Client: What surface does this minibinder cover on its target, a DeoR family transcriptional regulator from Phenylobacterium aquaticum?

The target sequence is: MIEYDESHQRAAIQLASDYLLRAVGAANRHLGGDLTRGAVIMGVIQANIRPTAPGGPEHFGPPCLRPVSGGALAAMLGIPAETVRRKVKTLIEEGYLVRVHGGLTVPAEVLARPEISRLVRANYVNLRRLFRQLQRVGVDLGATSLRPEAALET

The starting binder, 77 residues long, is: MTEFEALLEIFENSPSPGERIFAGTLLLQIIAVGELALLASSKDPDDPDYREIARDLRELRDSIFDAVDELFEEIDQ

Predicted structure:
């Protein structure tokens, strides 16, 4: 059973917040200041790859493309539907998105495009940094660990 | 099949290096959430239920880092 403590919670929030802020910085650097365009691309990718049902168990074989509607995307991102529609039109013209039965998908080759590849690489670097920070405070998944407050007192 | 297992399938078997890299980063995020949860808790690190799962996830984390590093090197060629 996981028990929560305020000092440990503060340390976890600090590390998670550092990762989040670095992810925002990577988005600014690699999306050219058009965060709405980036949010739409990443939102479609996220919806295509992961299961959407809470508590949904499982399934299945090769990646199942799960098309997402423009309306669902707008609701997920908190962006006006008309704004999403305009960005989607442009992104389809640029080859970042494809409309299929059931909604929008991102073709696999788009993940290799320089803009997207640089963003994914930057996020990977930020993840590696987060794991190093966790290791420094003594969290290494079942290894002998220091309590966060003791480790932070270096 | 859980969401975690679906991502692992993509990571291991997708013909697209980009999909494999992206699935790998999502797997790493899930593992990082587990480590953040351990940090946020006062839980005894010797709990048998956590120890075995944590060892498996640590091994997976390290193998994902190695594989993603190799995939990026292949793309950079």
């Amino acid at each position: 059973m996981i028990e929560y403590d305020e000092s440990h919670q503060r340390a976890a929030i600090q590390l998670a917040s550092d990762y989040l802020l670095r992810a925002v910085g990577a988005a600014n650097r690699h999306l050219g200041g058009d965060l709405t365009r980036g949010a739409v691309i990443m939102g479609v990718i996220q919806a295509n790859i992961r299961p959407t049902a809470p508590g949904g168990p499982e399934h299945f074989g090769p990646p199942c493309l799960r098309p997402v509607s423009g309306g669902a995307l707008a609701a997920m991102l908190g962006i006006p539907a008309e704004t999403v529609r305009r960005k989607v039109k442009t992104l389809i013209e640029e080859g970042y998105l494809v409309r299929v039965h059931g909604g929008l998908t991102v073709p696999a080759e788009v993940l290799a495009r320089p803009e997207i590849s640089r963003l994914v690489r930057a996020n990977y670097v930020n993840l590696r940094r987060l794991f190093r920070q966790l290791q420094r405070v003594g969290v290494d998944l079942g290894a002998t660990s220091l309590r966060p407050e003791a480790a932070l007192e270096t | 099949m859980t969401e975690f297992e679906a991502l692992l399938e993509i990571f291991e078997n997708s013909p697209s290096p980009g999909e494999r890299i992206f699935a790998g980063t999502l797997l790493l995020q899930i593992i990082a959430v587990g480590e953040l949860a351990l940090l946020a808790s006062s839980k005894d690190p010797d709990d048998p239920d956590y120890r075995e799962i944590a060892r498996d996830l640590r091994e997976l984390r390290d193998s994902i880092f190695d594989a993603v590093d190799e995939l990026f090197e292949e793309i950079d060629q």

Consultant: It covers a mostly helical, largely hydrophobic surface. Binder helix 2 runs from target Ile45 and Ile49, past Tyr124 and Phe131, to Ala12 and Val137. Helix 3 shares those aromatic residues and pairs with target Arg121 and Arg128, while helix 1 meets target loop residues. All structures and binding effects here are computed predictions, not measurements. Each mutant is compared with the parent sequence, meaning the best binder so far.

Client: True or false: changing leucine 7 to aspartate, lysine 43 to arginine and arginine 61 to leucine favors binding.

Consultant: False; predicted binding is far weaker. Binder Arg61 normally rests on target Phe131 and forms a salt bridge with Asp140, whereas binder Leu7 and Lys43 make little or no contact. Losing Arg61 may matter, but the mutant has no reliable pose and the substitutions cannot be separated.

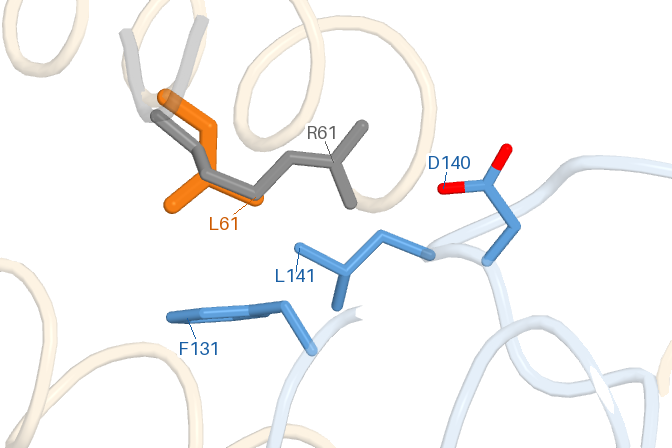
Arginine 61 to leucine is overlaid on the parent pose near target Phe131, Asp140 and Leu141, with the old side chain gray, the new one orange and target residues blue. Only one of the repeated predictions is pictured each time, with dashes for its possible hydrogen bonds; the text counts only contacts that most of the models share.

Client: What affinity change is expected from glutamate 35 to aspartate?

Consultant: None to speak of is expected, so the parent sequence stays. The shorter side chain, on helix 2, keeps target Leu134, trades Phe131 and Leu141 for Val139, and approaches the like-charged Asp140. The binder shifts, and new contacts with target Leu130 and Tyr124 may compensate.

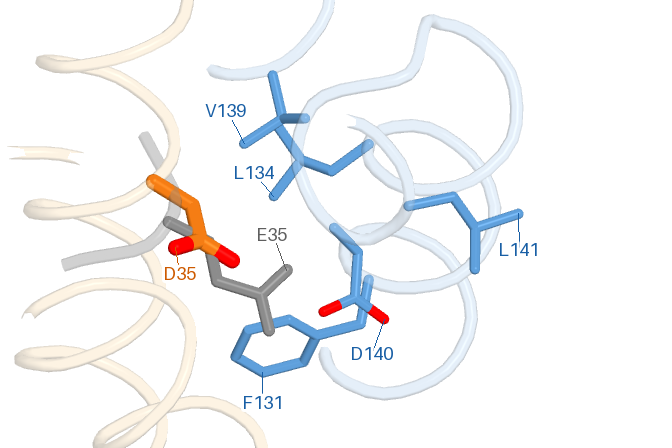
Glutamate 35 to aspartate is shown with target Phe131, Leu134, Val139, Asp140 and Leu141.

Client: With leucine 57 to tyrosine, does the binder become less sticky?

Consultant: No, it is predicted to be about equally sticky. On helix 3, the leucine only grazes target Leu141. The larger tyrosine lies against it, but brings no evident benefit and is not kept.

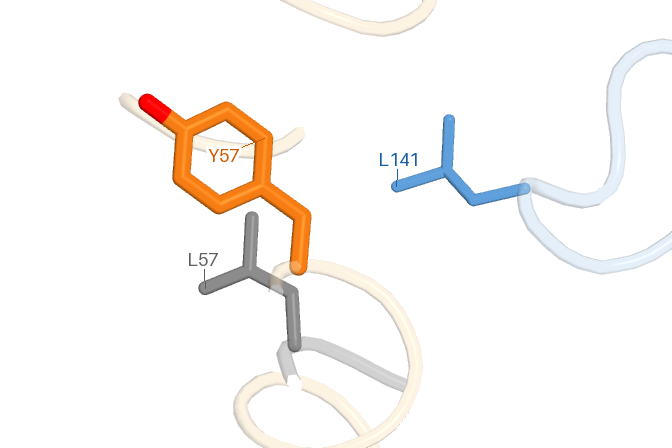
Leucine 57 to tyrosine is shown beside target Leu141.

Client: What's the verdict on leucine 39 to tyrosine with phenylalanine 65 to tyrosine?

Consultant: Unfavorable, with much weaker predicted binding and no dependable placement. Binder Leu39 sits among target Ala11, Ala12, Val137 and Val139, where a bulky ring may not fit. Binder Phe65 lies against target Tyr124, Arg128 and Phe131, so that substitution could also contribute.

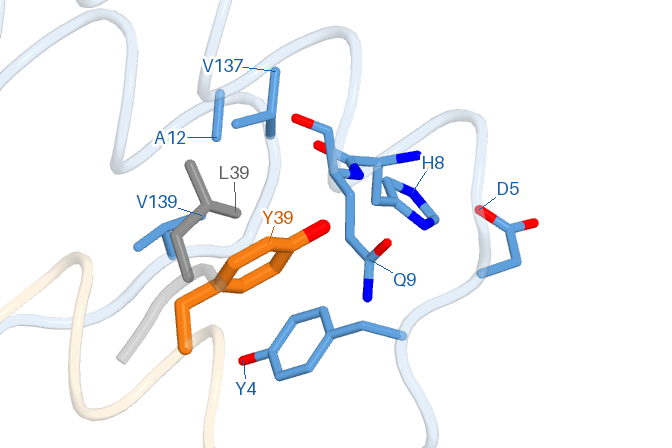
Leucine 39 to tyrosine is shown with target residues including His8, Ala12, Val137 and Val139.

Client: True or false: changing glutamate 35 to glutamine, leucine 36 to lysine and serine 41 to proline favors binding.

Consultant: False; it strongly disfavors binding in the prediction. Binder Leu36 nestles against target Ala12, Ala16 and Leu134, a nonpolar patch ill suited to a charge, and the lysine merely brushes Ile13. Binder Gln35 gains a hydrogen bond to the backbone of target Val139, but the binder shifts and its Leu39 loses target Ala11 and Ala12. Position 41 makes no lasting contact, though proline could disturb helix 2.

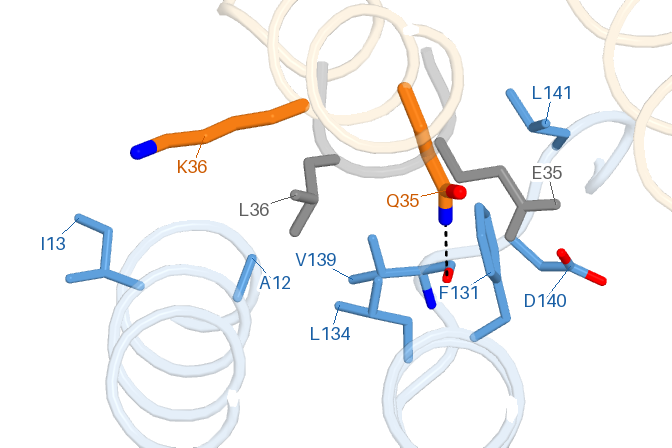
Glutamate 35 to glutamine and leucine 36 to lysine are shown near target Ala12, Ile13, Leu134 and Val139.

Client: What affinity change is expected from phenylalanine 22 to leucine, glutamine 29 to leucine and phenylalanine 72 to methionine?

Consultant: A large predicted decrease, with the binder's position left uncertain. In the parent sequence, Phe22 covers target Met42, Ile45 and Ile49, Gln29 hydrogen-bonds to target Tyr19, and Phe72 meets target Arg121 and Tyr124. A leucine side chain cannot make that hydrogen bond, which is one possible cause among several.

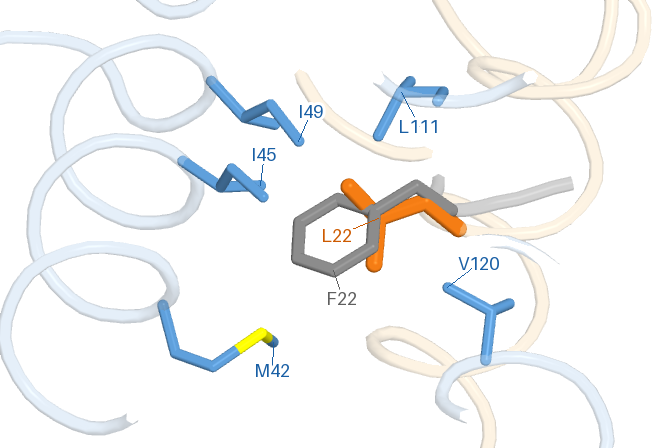
Phenylalanine 22 to leucine is shown with target Met42, Ile45, Ile49, Leu111 and Val120.

Client: With glutamate 3 to asparagine and leucine 39 to phenylalanine, does the binder become less sticky?

Consultant: Yes, it is predicted to be far less sticky, and no clear pose emerges. A second setback involving a ring at binder position 39 suggests crowding, even without a hydroxyl. However, binder Glu3 touches target Pro51, and its replacement may share the blame.

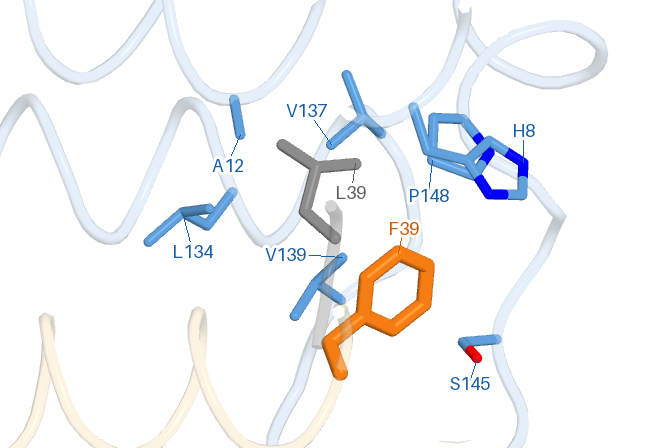
Leucine 39 to phenylalanine is overlaid on the parent pose near target His8, Ala12, Leu134, Val137 and Val139.

Client: What's the verdict on glutamate 35 to arginine, leucine 36 to methionine and alanine 40 to leucine?

Consultant: Unfavorable: computed binding is much weaker and the placement is unreliable. These helix 2 substitutions reverse a charge beside target Phe131 and Leu134, reshape the contact with Ala12 and Ala16, and add bulk where alanine just reaches His8 and Gln9. This stretch may lack room for longer side chains.

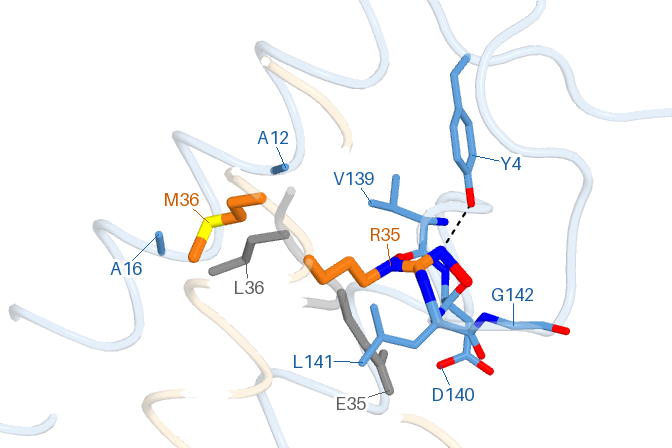
Glutamate 35 to arginine and leucine 36 to methionine are shown near target Ala12, Ala16, Val139, Asp140 and Leu141.

Client: True or false: glutamate 19 to glutamine favors binding.

Consultant: True, by prediction, and this mutant becomes the parent sequence. Near the start of helix 2, the glutamate lies against target Ala108 and Leu111, while glutamine keeps only Leu111. The contacts alone do not explain the gain, though a neutral amide may be easier to place beside nonpolar residues than a charge.

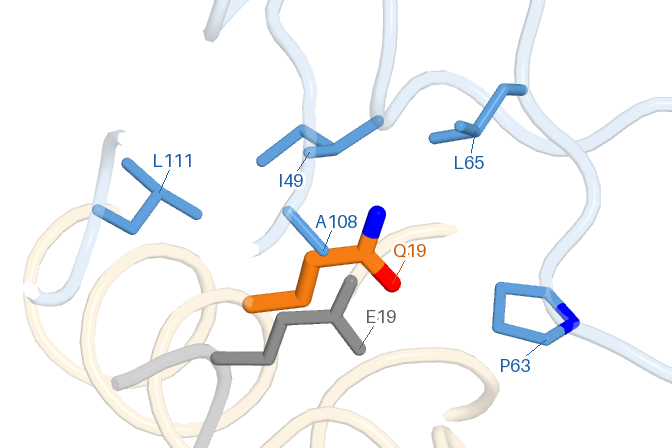
Glutamate 19 to glutamine is shown with target Ile49, Pro63, Leu65, Ala108 and Leu111.

Client: What affinity change is expected from arginine 58 to serine?

Consultant: Essentially none is predicted, and the parent sequence stays. This helix 3 position loses its contact with target Leu141, and binder Thr25 loses target Tyr124. The arginine seems to contribute little.

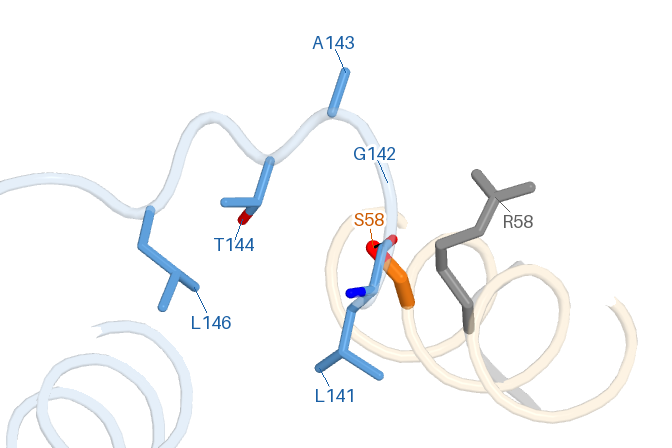
Arginine 58 to serine is shown near target Leu141, Gly142, Ala143, Thr144 and Leu146.

Client: With leucine 7 to glutamine, leucine 26 to methionine and alanine 32 to glutamate, does the binder become less sticky?

Consultant: Yes, much less sticky as modelled, with no trustworthy pose. Both leucines only skim target Ile49, but binder Ala32 sits directly against target Phe131. Pressing a larger, charged side chain onto that ring is the likeliest problem, although it is not tested alone.

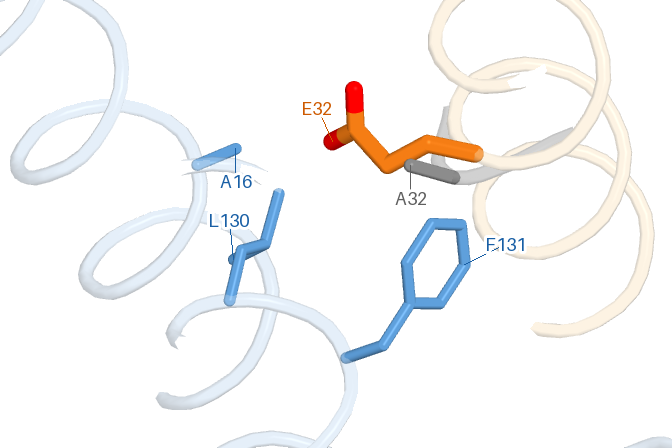
Alanine 32 to glutamate is shown with target Ala16, Leu130 and Phe131.

Client: What's the verdict on arginine 58 to glutamate, aspartate 69 to glutamine and aspartate 76 to glutamate?

Consultant: Unfavorable, with far weaker predicted binding. On helix 3, Gln69 keeps the hydrogen bond to target Tyr124 but loses the salt bridge with Arg128. Binder Glu76 still pairs with target Arg121, while binder Glu58 leaves target Leu141. Helix 2 also loses contacts with target Tyr124 and Leu134. A new salt bridge from binder Lys43 to target Asp5 apparently cannot offset these losses.

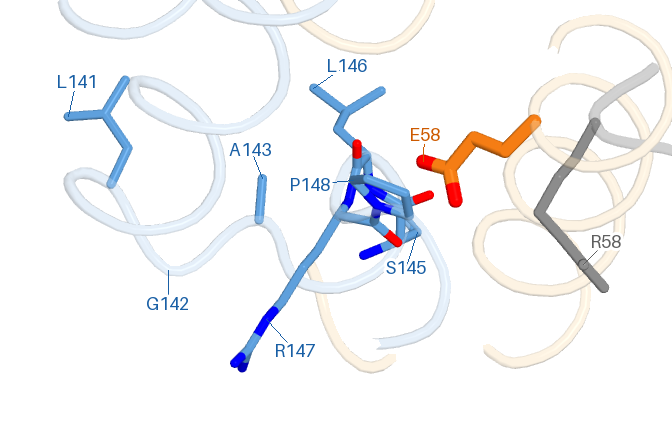
Arginine 58 to glutamate is shown near target residues including Leu141, Leu146 and Arg147.

Client: True or false: phenylalanine 22 to aspartate favors binding.

Consultant: False; computed binding falls sharply, and the binder cannot be placed with confidence. The ring normally covers target Met42, Ile45 and Ile49. Aspartate there would probably have to shed water with no opposite charge to repay the cost.

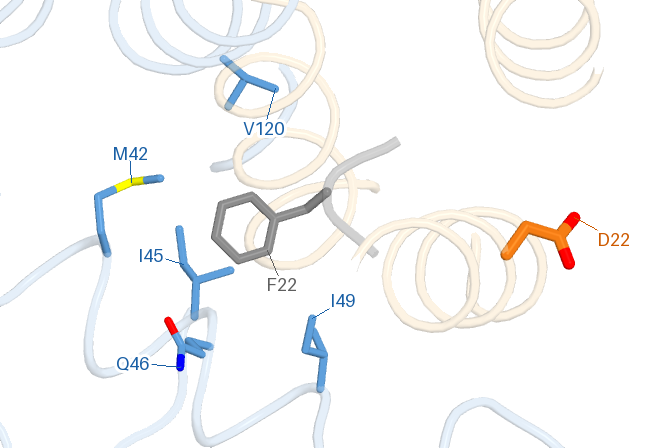
Phenylalanine 22 to aspartate is overlaid on the parent pose near target Met42, Ile45, Gln46, Ile49 and Val120.

Client: What affinity change is expected from glycine 18 to histidine with phenylalanine 65 to glutamate?

Consultant: A predicted increase, so both join Gln19 in the parent sequence. Binder His18 rests on target Leu111 and Ala112, where glycine hardly reaches Leu111. Binder Glu65 gives up packing against target Tyr124 and Phe131, but keeps its backbone hydrogen bond to Tyr124 and adds a salt bridge with Arg128. Either substitution, or both, could supply the gain.

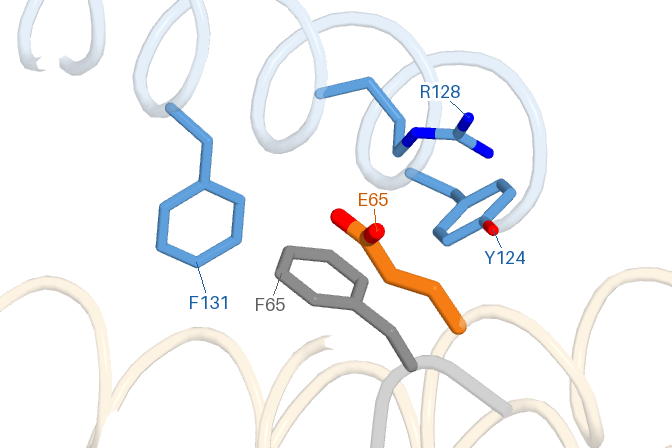
Phenylalanine 65 to glutamate is shown with target Tyr124, Arg128 and Phe131.

Client: With phenylalanine 72 to methionine alone, does the binder become less sticky?

Consultant: No, it is modelled as about equally sticky, and phenylalanine stays. Both side chains lie against target Arg121 and Tyr124, so a flexible hydrophobic chain seems to serve as well as a ring. This hints that the earlier triple mutant containing it suffers mainly from positions 22 or 29.

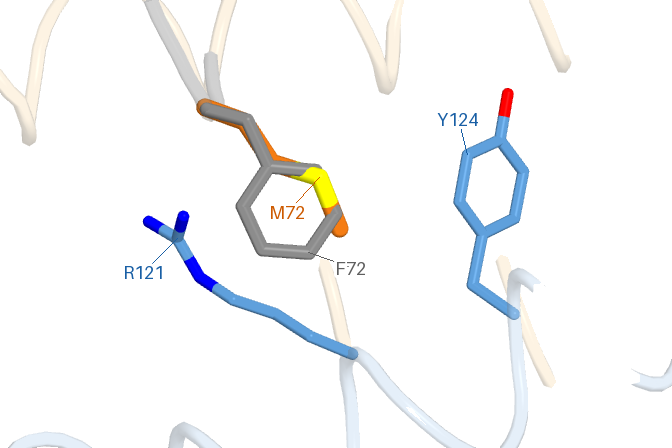
Phenylalanine 72 to methionine is shown beside target Arg121 and Tyr124.

Client: What's the verdict on arginine 61 to valine?

Consultant: Unfavorable: predicted binding is much weaker and the pose is unresolved. In this parent sequence, Arg61 still leans on target Phe131, without its earlier salt bridge. Short, branched valine may lack the reach, and it suits helices less well. The earlier mutant carrying leucine here also fares badly, so hydrophobicity alone may not suffice.

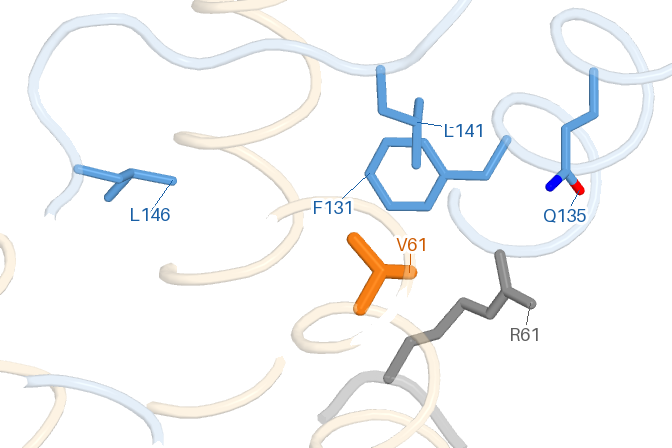
Arginine 61 to valine is shown with target Phe131, Gln135, Leu141 and Leu146.

Client: True or false: arginine 58 to serine favors binding in the current parent sequence.

Consultant: False; predicted binding is again about the same, and arginine stays. Neither side chain holds a steady contact with the target now, which fits the lack of effect.

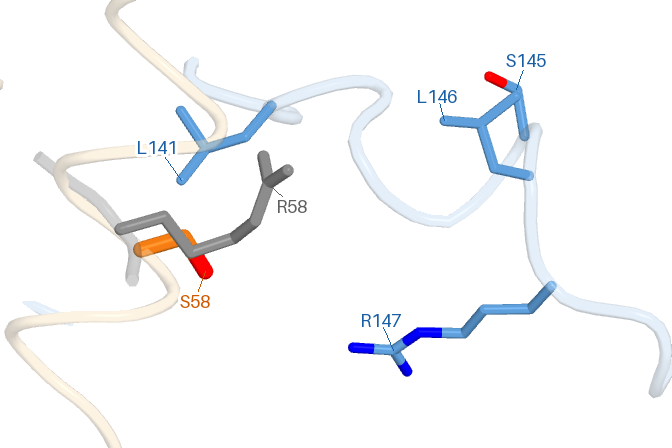
Arginine 58 to serine is shown near target Leu141, Ser145, Leu146 and Arg147.

Client: What affinity change is expected from phenylalanine 22 to threonine, threonine 25 to valine and leucine 26 to methionine?

Consultant: An increase is predicted, and all three are carried forward. Binder Thr22 only grazes the patch the ring covers. However, Val25 adds target Val120 to its contact with Tyr124, and Met26 settles against target Gln46 and Ile49. These helix 2 neighbors may take over the ring's role, with neutral threonine tolerated where aspartate is not, but their separate contributions are unknown.

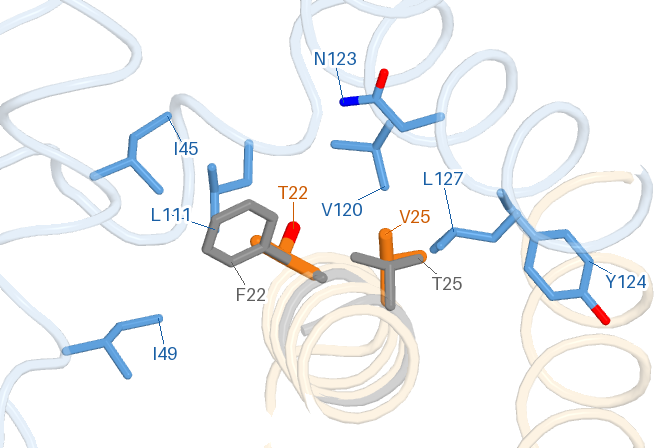
Phenylalanine 22 to threonine and threonine 25 to valine are shown near target Ile45, Ile49, Leu111, Val120 and Tyr124.

Client: With glutamate 3 to arginine, does the binder become less sticky?

Consultant: No, it is predicted to become stickier, and the substitution is kept. On helix 1, the glutamate by now scarcely meets target Pro51. Arginine hydrogen-bonds to the backbone of target Gln46 and Ile49, probably because its long side chain can donate to exposed carbonyls. Binder Ile10 also gains target Leu65, and binder Gln19 gains target Ala108.

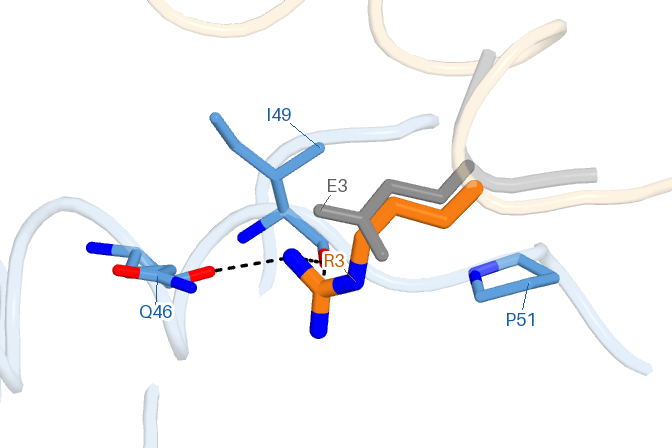
Glutamate 3 to arginine is shown with target Gln46, Ile49 and Pro51.

Client: Which design is best overall?

Consultant: That last mutant, which is predicted to bind far better than the start, with a confidently modelled interface. It carries glutamate 3 to arginine, glycine 18 to histidine, glutamate 19 to glutamine, phenylalanine 22 to threonine, threonine 25 to valine, leucine 26 to methionine and phenylalanine 65 to glutamate.

Its sequence is: MTRFEALLEIFENSPSPHQRITAGVMLLQIIAVGELALLASSKDPDDPDYREIARDLRELRDSIEDAVDELFEEIDQ

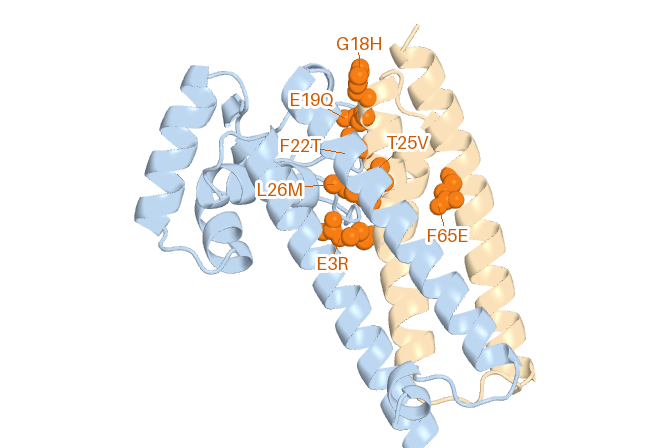
The final complex is shown with the target pale blue, the binder pale orange and the side chains that differ from the start as orange spheres.

Client: So what does this target want from a binder?

Consultant: The predictions favor a closely fitted, mostly nonpolar face on helix 2. Binder Val25 and Met26 cover target Val120, Ile45 and Ile49; binder Leu28, Ile31 and the small Ala32 meet target Phe131; and leucines at 36 and 39 fit around target Ala12. Within that face, Gln29 hydrogen-bonds to target Tyr19.

Around this core, they favor arginine at binder position 3 for the target backbone, neutral glutamine at 19 and possibly histidine at 18 beside target Leu111, arginine at 61 against target Phe131, and a sizeable hydrophobic residue at 72 beside target Tyr124. Acidic side chains at 65, 69 and 76 complement target Arg128 and Arg121, while binder positions 57 and 58 appear tolerant.

The predictions most clearly disfavor aspartate at 22 and valine at 61. With less certainty, because the evidence comes from combined substitutions, they also argue against charges at 32 or 36, aromatic rings at 39, and losing the hydrogen bond at 29 or the salt bridge at 69.